The target is phospholipase A2 AP-PLA2-I from Acanthaster planci.

Target sequence: NLYQFGKMVMCLGNLNVLEGLEYNGYGCYCGRGGKGTPLDDTDRCCKQHDECYERATDEMGCWSIETYATTYDYTKSKVSGKCTIKCKLESDYSRFTIRKKCKAFICECDRIGAQCFADKRSTFNRSLISYTKDKC

Starting nanobody, numbered sequentially along the chain: QLQLVESGGGLVQPGGSLRLSCEASGFTVSGFLMAWYRQAPGKQRELVAFIDIDGNTGYADSVKGRFTISRDNAKNTVYLQMNSLRPEDTAIYYCAKLDGYFAHLGFTYWGKGTPVTVSS

A model of the two together, with the target as the first chain:
């Protein structure tokens, strides 16, 4: 779910909650909807994450609500300041777990997106926080 | 239907206090990340304070130690206690419901805002 995604972003990027919330409405793709050319690498991470969720609904048979509301299993470890995230494989879920294909896929969308944000944090541009989408 | 109604804004002298309220309907505030933002004329809207689903709080450096966010789950209301107000706190204050910490994926629902003016 989006709470779990947020914790991945904070761990991998070594961010506090205030820094994580800066992504809300960032650029053209971070936030509701999206169009136009991504403004920078961080905005491109948001576009790629959007596309991953589209594959969940279009290719994996997942419901749109699952992309932000399903609770998946993952592990988070931090050793010497380095965060590692590992999503639970579909095959490792209990036989009684429903929708485990979607849980596993959406978790990987979130992990890859969170890693993208961390890898691109050095070019994060505060002037793009809460960007006016009309300019996209 | 989701609704956020802010109240408690007004004109106050420097050093004064105000308590803002944000009453929610159509959802339960304890299930979401709730925040206060503010927007001064000609400036971008900025995060002031948040309270998350676990009850953890945080504050922008400009207000830390002076402002306190809280919620009353029985009244489905989020509060911002603003003490030691300064002229630079003058802004329209907005209550927000966030669907997650990194909201490119969800809606930010905004209230209509409540104006706060701090001047002599």
């Amino acid at each position: 779910n989006l709470y779990q995604f947020g914790k991945m972003v904070m761990c991998l990027g070594n961010l506090n909650v205030l820094e994580g919330l800066e992504y809300n409405g960032y650029g053209c793709y971070c936030g509701r909807g999206g169009k136009g050319t991504p403004l920078d690498d961080t905005d491109r991470c948001c576009k790629q994450h959007d596309e991953c969720y589209e594959r969940a609904t279009d290719e994996m048979g997942c419901w749109s609500i699952e992309t932000y509301a399903t609770t998946y299993d993952y592990t988070k470890s931090k050793v010497s300041g380095k965060c590692t995230i590992k999503c639970k494989l579909e095959s490792d879920y209990s036989r009684f777990t429903i929708r485990k294909k979607c849980k596993a896929f959406i978790c990987e969308c979130d992990r890859i997106g969170a890693q993208c944000f961390a890898d691109k944090r050095s070019t994060f541009n505060r002037s793009l926080i809460s960007y006016t989408k009309d300019k996209c | 239907q989701l609704q956020l109604v802010e109240s408690g804004g007004g004109l106050v002298q420097p050093g004064g206090s105000l308590r803002l309220s944000c009453e929610a309907s159509g959802f339960t505030v304890s299930g979401f990340l709730m925040a206060w933002y503010r927007q001064a004329p000609g400036k971008q809207r900025e995060l002031v304070a948040f309270i998350d689903i676990d009850g953890n709080t945080g504050y922008a450096d400009s207000v830390k130690g002076r402002f306190t966010i809280s919620r009353d789950n029985a009244k489905n209301t989020v509060y911002l206690q603003m003490n030691s107000l300064r002229p630079e706190d003058t802004a329209i204050y907005y209550c927000a419901k966030l669907d997650g910490y990194f909201a490119h994926l969800g809606f930010t629902y905004w209230g209509k805002g409540t104006p706060v003016t701090v001047s002599s």

All structures and effects on binding described here were predicted by computation, not measured.

## Candidate 1: L105→P

The verdict on L105→P, in the binder's CDR3, was improved predicted binding. Leucine had rested against target H49 and Y53. Proline kept both, added target L2, F5 and Y68, and formed a backbone hydrogen bond to Y68. Its ring restricts the backbone, which may have settled the loop against these largely aromatic neighbours. This candidate became the running best.

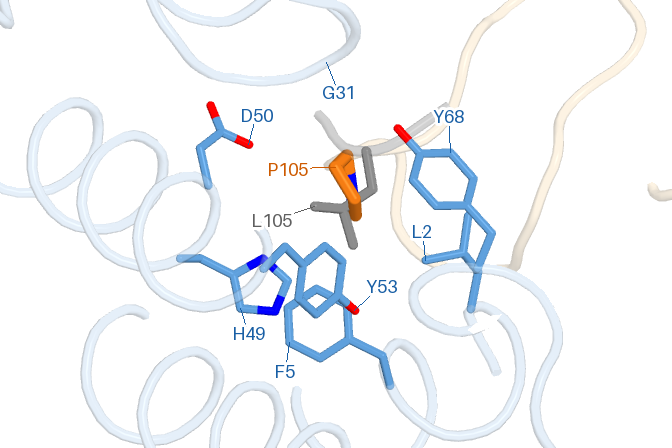
L105→P, with the old side chain in gray, the new one in orange, and target residues including L2, F5, H49, Y53 and Y68 in blue. Each close-up shows one of several predicted models, with close polar atoms joined by dashes; the discussion ignores those that don't recur across predictions.

## Candidate 2: F50→A

What F50→A did, basically, was boost predicted binding. This CDR2 phenylalanine had lain against target V17 and L18, whereas alanine only grazed V17 and L21. The binder shifted and lost a few contacts elsewhere, but its D52 and D54 both gained salt bridges to target K7, and D52 also met target V17. Removing the ring probably allowed that new seating. The substitution was carried forward.

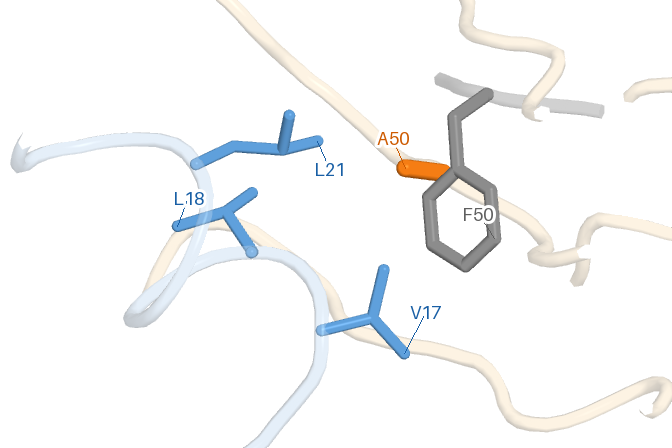
F50→A beside target V17, L18 and L21.

## Candidate 3: F102→L

The binder carrying F102→L in CDR3 underperformed the running best in predicted binding. Leucine retained target F5, Y23 and F117 but lost L2, V9 and N24. This mostly hydrophobic pocket seemed better filled by a broad ring, so phenylalanine stayed.

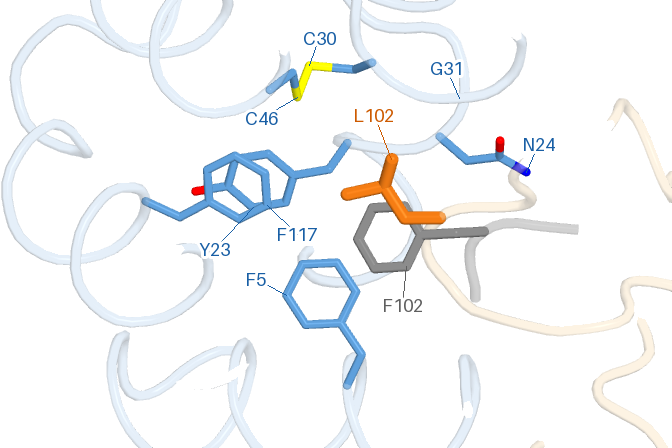
F102→L among target residues including F5, Y23, N24 and F117.

## Candidate 4: D54→N

Summed up briefly, the prediction for D54→N in CDR2 was much worse. Aspartate had made a hydrogen bond to target Y3 and a salt bridge to target K7. Asparagine, similar in size but uncharged, held no stable contact, and binder D52 lost its bridge to K7 too. The charge therefore appeared to anchor more than one residue, and aspartate was kept.

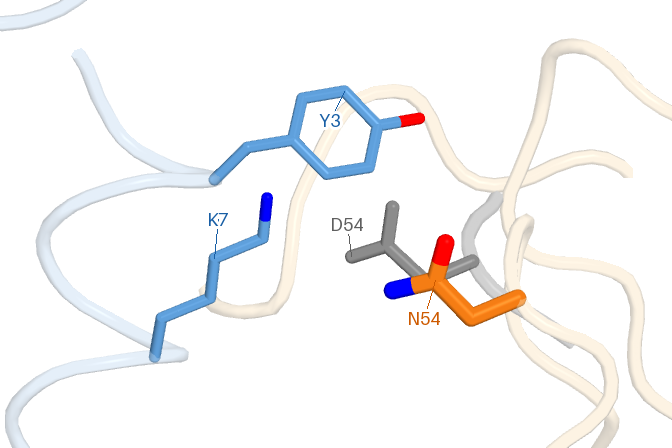
D54→N near target Y3 and K7.

## Candidate 5: I53→W

Here is what I53→W did to this binder: it sharply lowered predicted affinity. The CDR2 isoleucine had leaned on target Y3, but with tryptophan the binder could not be placed reliably. The bulky indole may not have fitted, though there were no dependable contacts to confirm that. Isoleucine remained.

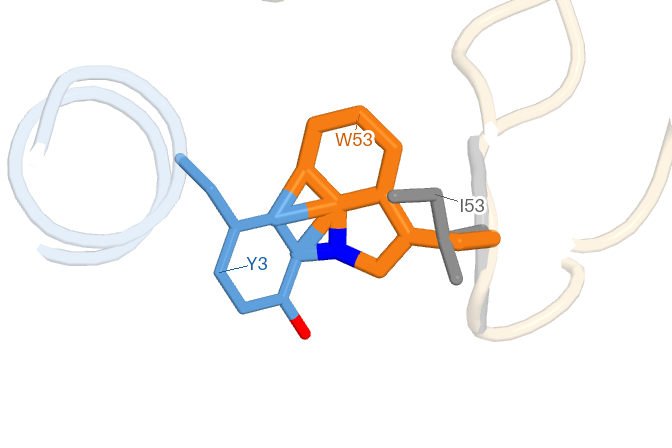
I53→W next to target Y3.

## Candidate 6: D54→F

The verdict on D54→F was greatly reduced predicted binding. Phenylalanine could supply neither the side-chain hydrogen bond to target Y3 nor the salt bridge to K7, and no convincing arrangement of the complex emerged. Together with the asparagine result, this suggested a need for negative charge here. The running best kept D54.

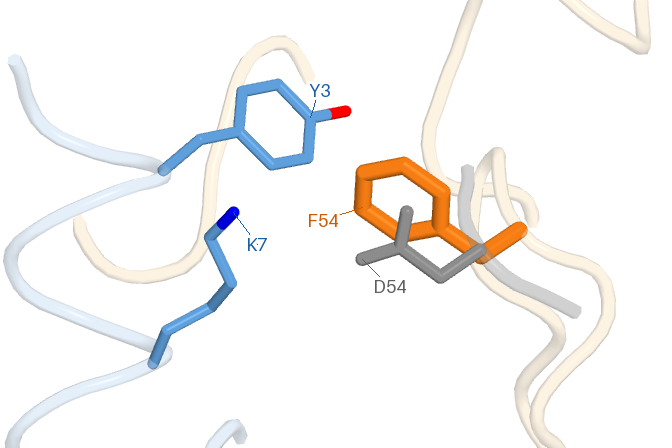
D54→F with target Y3 and K7.

## Candidate 7: L33→F

In essence, L33→F in CDR1 cut predicted binding severely. Leucine had made a hydrophobic contact with target L21, whereas phenylalanine left the binder's position uncertain. Both side chains are nonpolar, so size or shape was the likelier problem. The substitution was dropped.

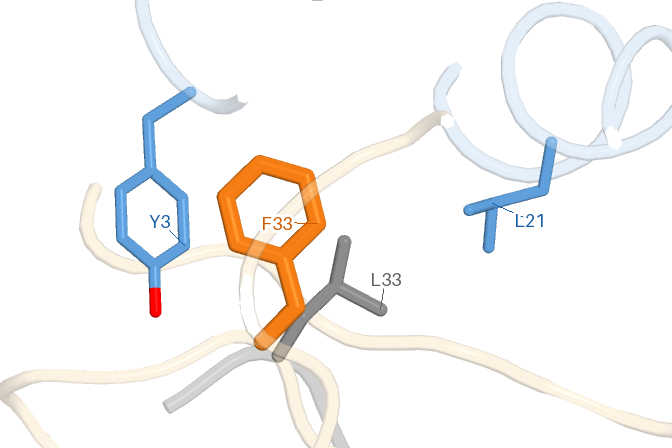
L33→F beside target Y3 and L21.

## Candidate 8: A103→H

With A103→H in CDR3, the binder roughly matched the running best in predicted binding. Alanine had only brushed target N24, and histidine made a backbone hydrogen bond to it. Such a bond does not require an imidazole ring, which may explain why the larger side chain offered no clear benefit. Alanine was retained.

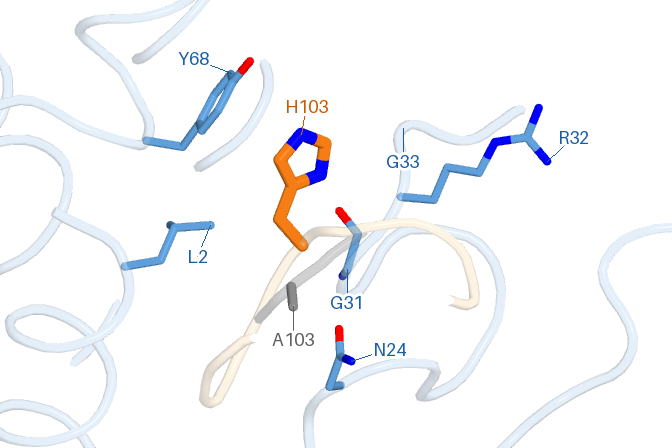
A103→H near target residues including N24, R32 and Y68.

## Candidate 9: G100→F

In a word, G100→F was predicted to be neutral. The CDR3 glycine had made marginal contact with target L21. Phenylalanine reached target N1, L2 and Y3, while neighbouring binder Y101 lost its contact with target G20. The gain and loss may have roughly cancelled, and glycine stayed.

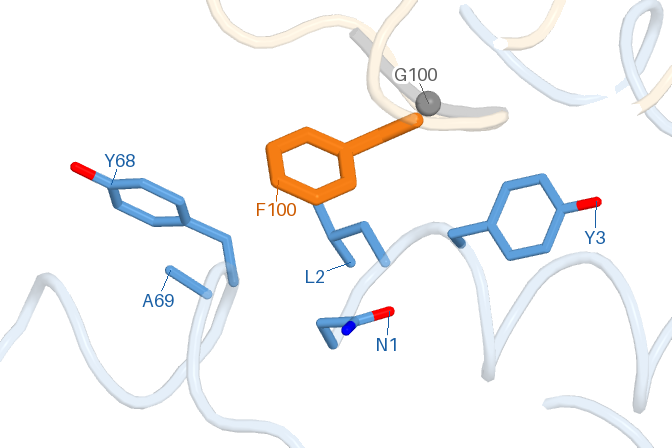
G100→F with target residues including N1, L2 and Y3.

## Candidate 10: Y101→F

The effect of Y101→F on this binder was to raise predicted affinity. Both rings at this CDR3 position touched the same helical residues of the target: Y3, G6, M10, V17, G20 and L21. Elsewhere, binder H104 gained a contact with target L2. The unchanged local contacts did not explain the gain, but a largely nonpolar pocket may prefer a ring without a hydroxyl. F101 joined P105 and A50 in the running best.

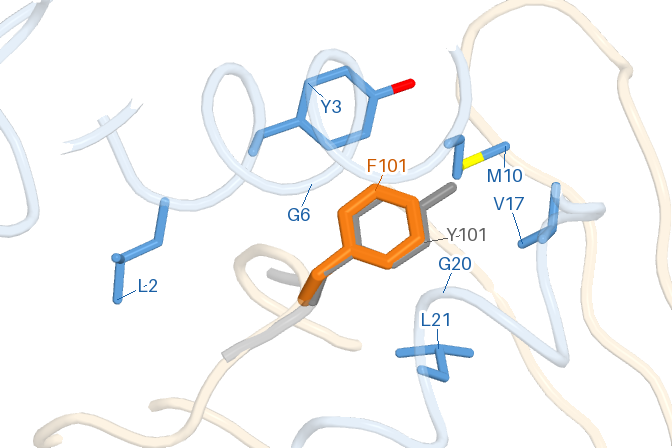
Y101→F among target residues including Y3, G6, M10, V17, G20 and L21.

## Candidate 11: F101→S

For F101→S, the verdict was far weaker predicted binding. Phenylalanine had spanned the pocket between target Y3, M10 and L21, and with serine no trustworthy binding position was found. A small polar side chain presumably left that hydrophobic space unfilled. Phenylalanine was kept.

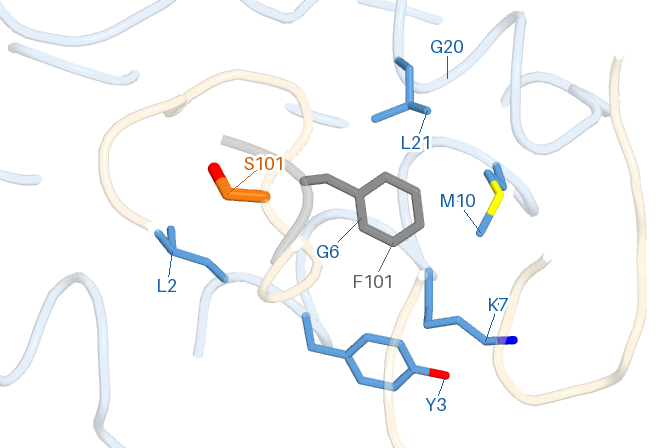
F101→S with target residues including Y3, M10 and L21.

## Candidate 12: L33→A

What L33→A did was reduce predicted binding drastically. Leucine's contact with target L21 gave way to a complex that could not be modelled with confidence. Since phenylalanine had also fared badly, this position seemed to need a side chain of about leucine's size and shape. L33 remained.

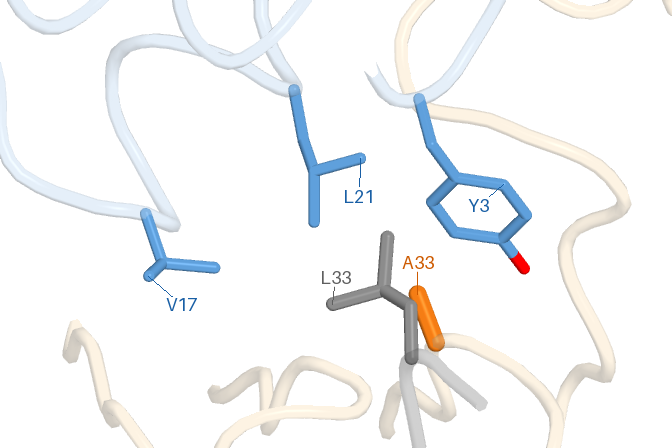
L33→A near target Y3, V17 and L21.

## Candidate 13: A50→V

Carrying A50→V, the binder fell far behind the running best in predicted binding. Valine pressed against target V17, L18 and L21, where alanine had hardly touched, and binder L33 gained target Y3. However, binder F101 lost target G20, and binder H104 lost target L2 and Y68. Extra bulk here may have bought local contact at the expense of CDR3's fit, consistent with the earlier gain from removing phenylalanine. Alanine stayed.

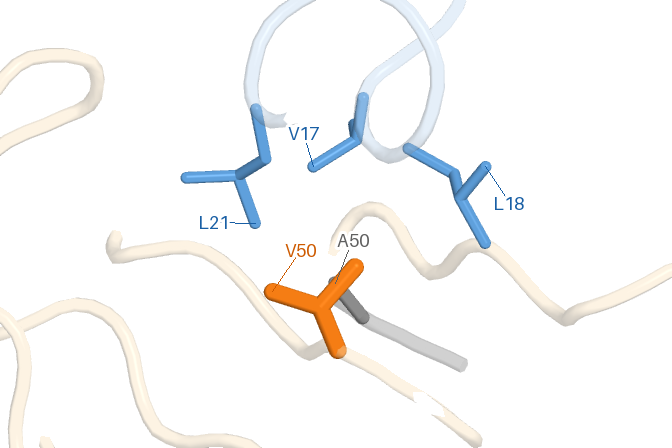
A50→V beside target V17, L18 and L21.

## Candidate 14: F101→W

The short summary of F101→W was much worse predicted binding. Tryptophan kept most of phenylalanine's partners and traded packing against target V17 for a hydrogen bond to its backbone. Meanwhile, binder D52 lost contact with target Y3, and binder I53 and A103 lost their backbone hydrogen bonds to target Y3 and N24, respectively. The larger ring probably disturbed the fit of both loops, and it was not carried forward.

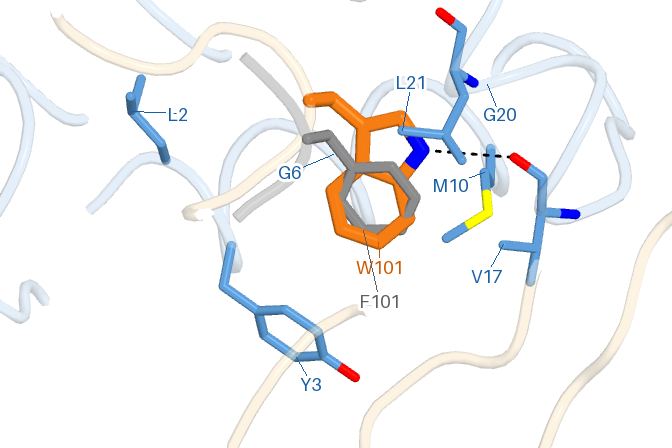
F101→W among target residues including Y3, M10, V17 and L21.

## Candidate 15: G58→W

Here is what G58→W did: it lowered predicted affinity steeply. This CDR2 glycine had skimmed target N16, V17 and L18, and tryptophan left the binder without a reliable placement. There may have been too little room for a large side chain. The running best was unchanged.

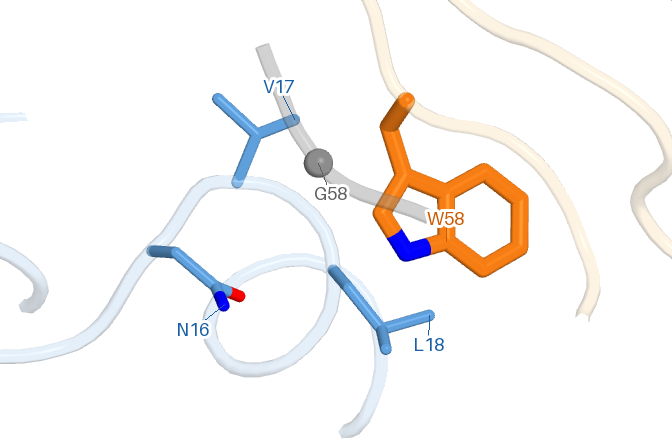
G58→W near target N16, V17 and L18.

## The final design and the target's preferences

The overall best was candidate 10, carrying F50→A/Y101→F/L105→P. It was predicted to bind far better than the starting nanobody, with moderate confidence in the modelled interface.

Final sequence: QLQLVESGGGLVQPGGSLRLSCEASGFTVSGFLMAWYRQAPGKQRELVAAIDIDGNTGYADSVKGRFTISRDNAKNTVYLQMNSLRPEDTAIYYCAKLDGFFAHPGFTYWGKGTPVTVSS

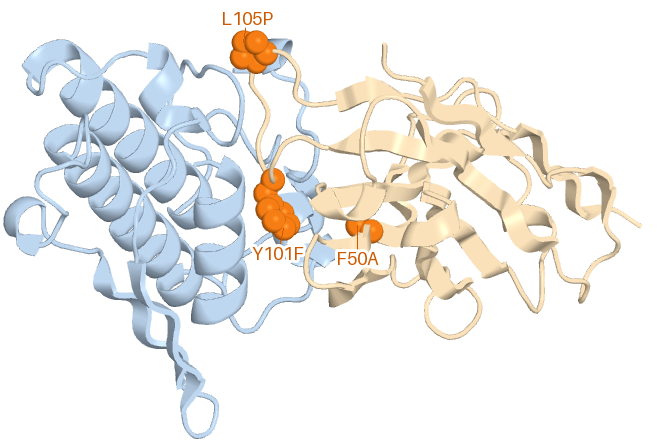
The final complex, with the target in pale blue, the binder in pale orange and the side chains of F50→A/Y101→F/L105→P as orange spheres.

The predictions favored a hydrophobic CDR3 fitted against the target's helices. Phenylalanine suited binder position 101, facing target Y3, G6, M10, V17, G20 and L21, and position 102, facing target L2, F5, Y23, N24 and F117. Proline was preferred to leucine at 105, and in the final model it and binder H104 both met target Y68.

Outside CDR3, the predictions favored the binder's acidic D52 and D54 around target K7, isoleucine at 53 against target Y3, and leucine at 33 against target L21. Small residues did best at binder positions 50 and 58.

The changes to avoid were removing the charge at 54, adding bulk at 50, 53 or 58, resizing 33 in either direction, replacing the ring at 102 with leucine, and making 101 either much larger or small and polar. New contacts at one position did not guarantee better predicted binding, particularly when others were lost across the interface.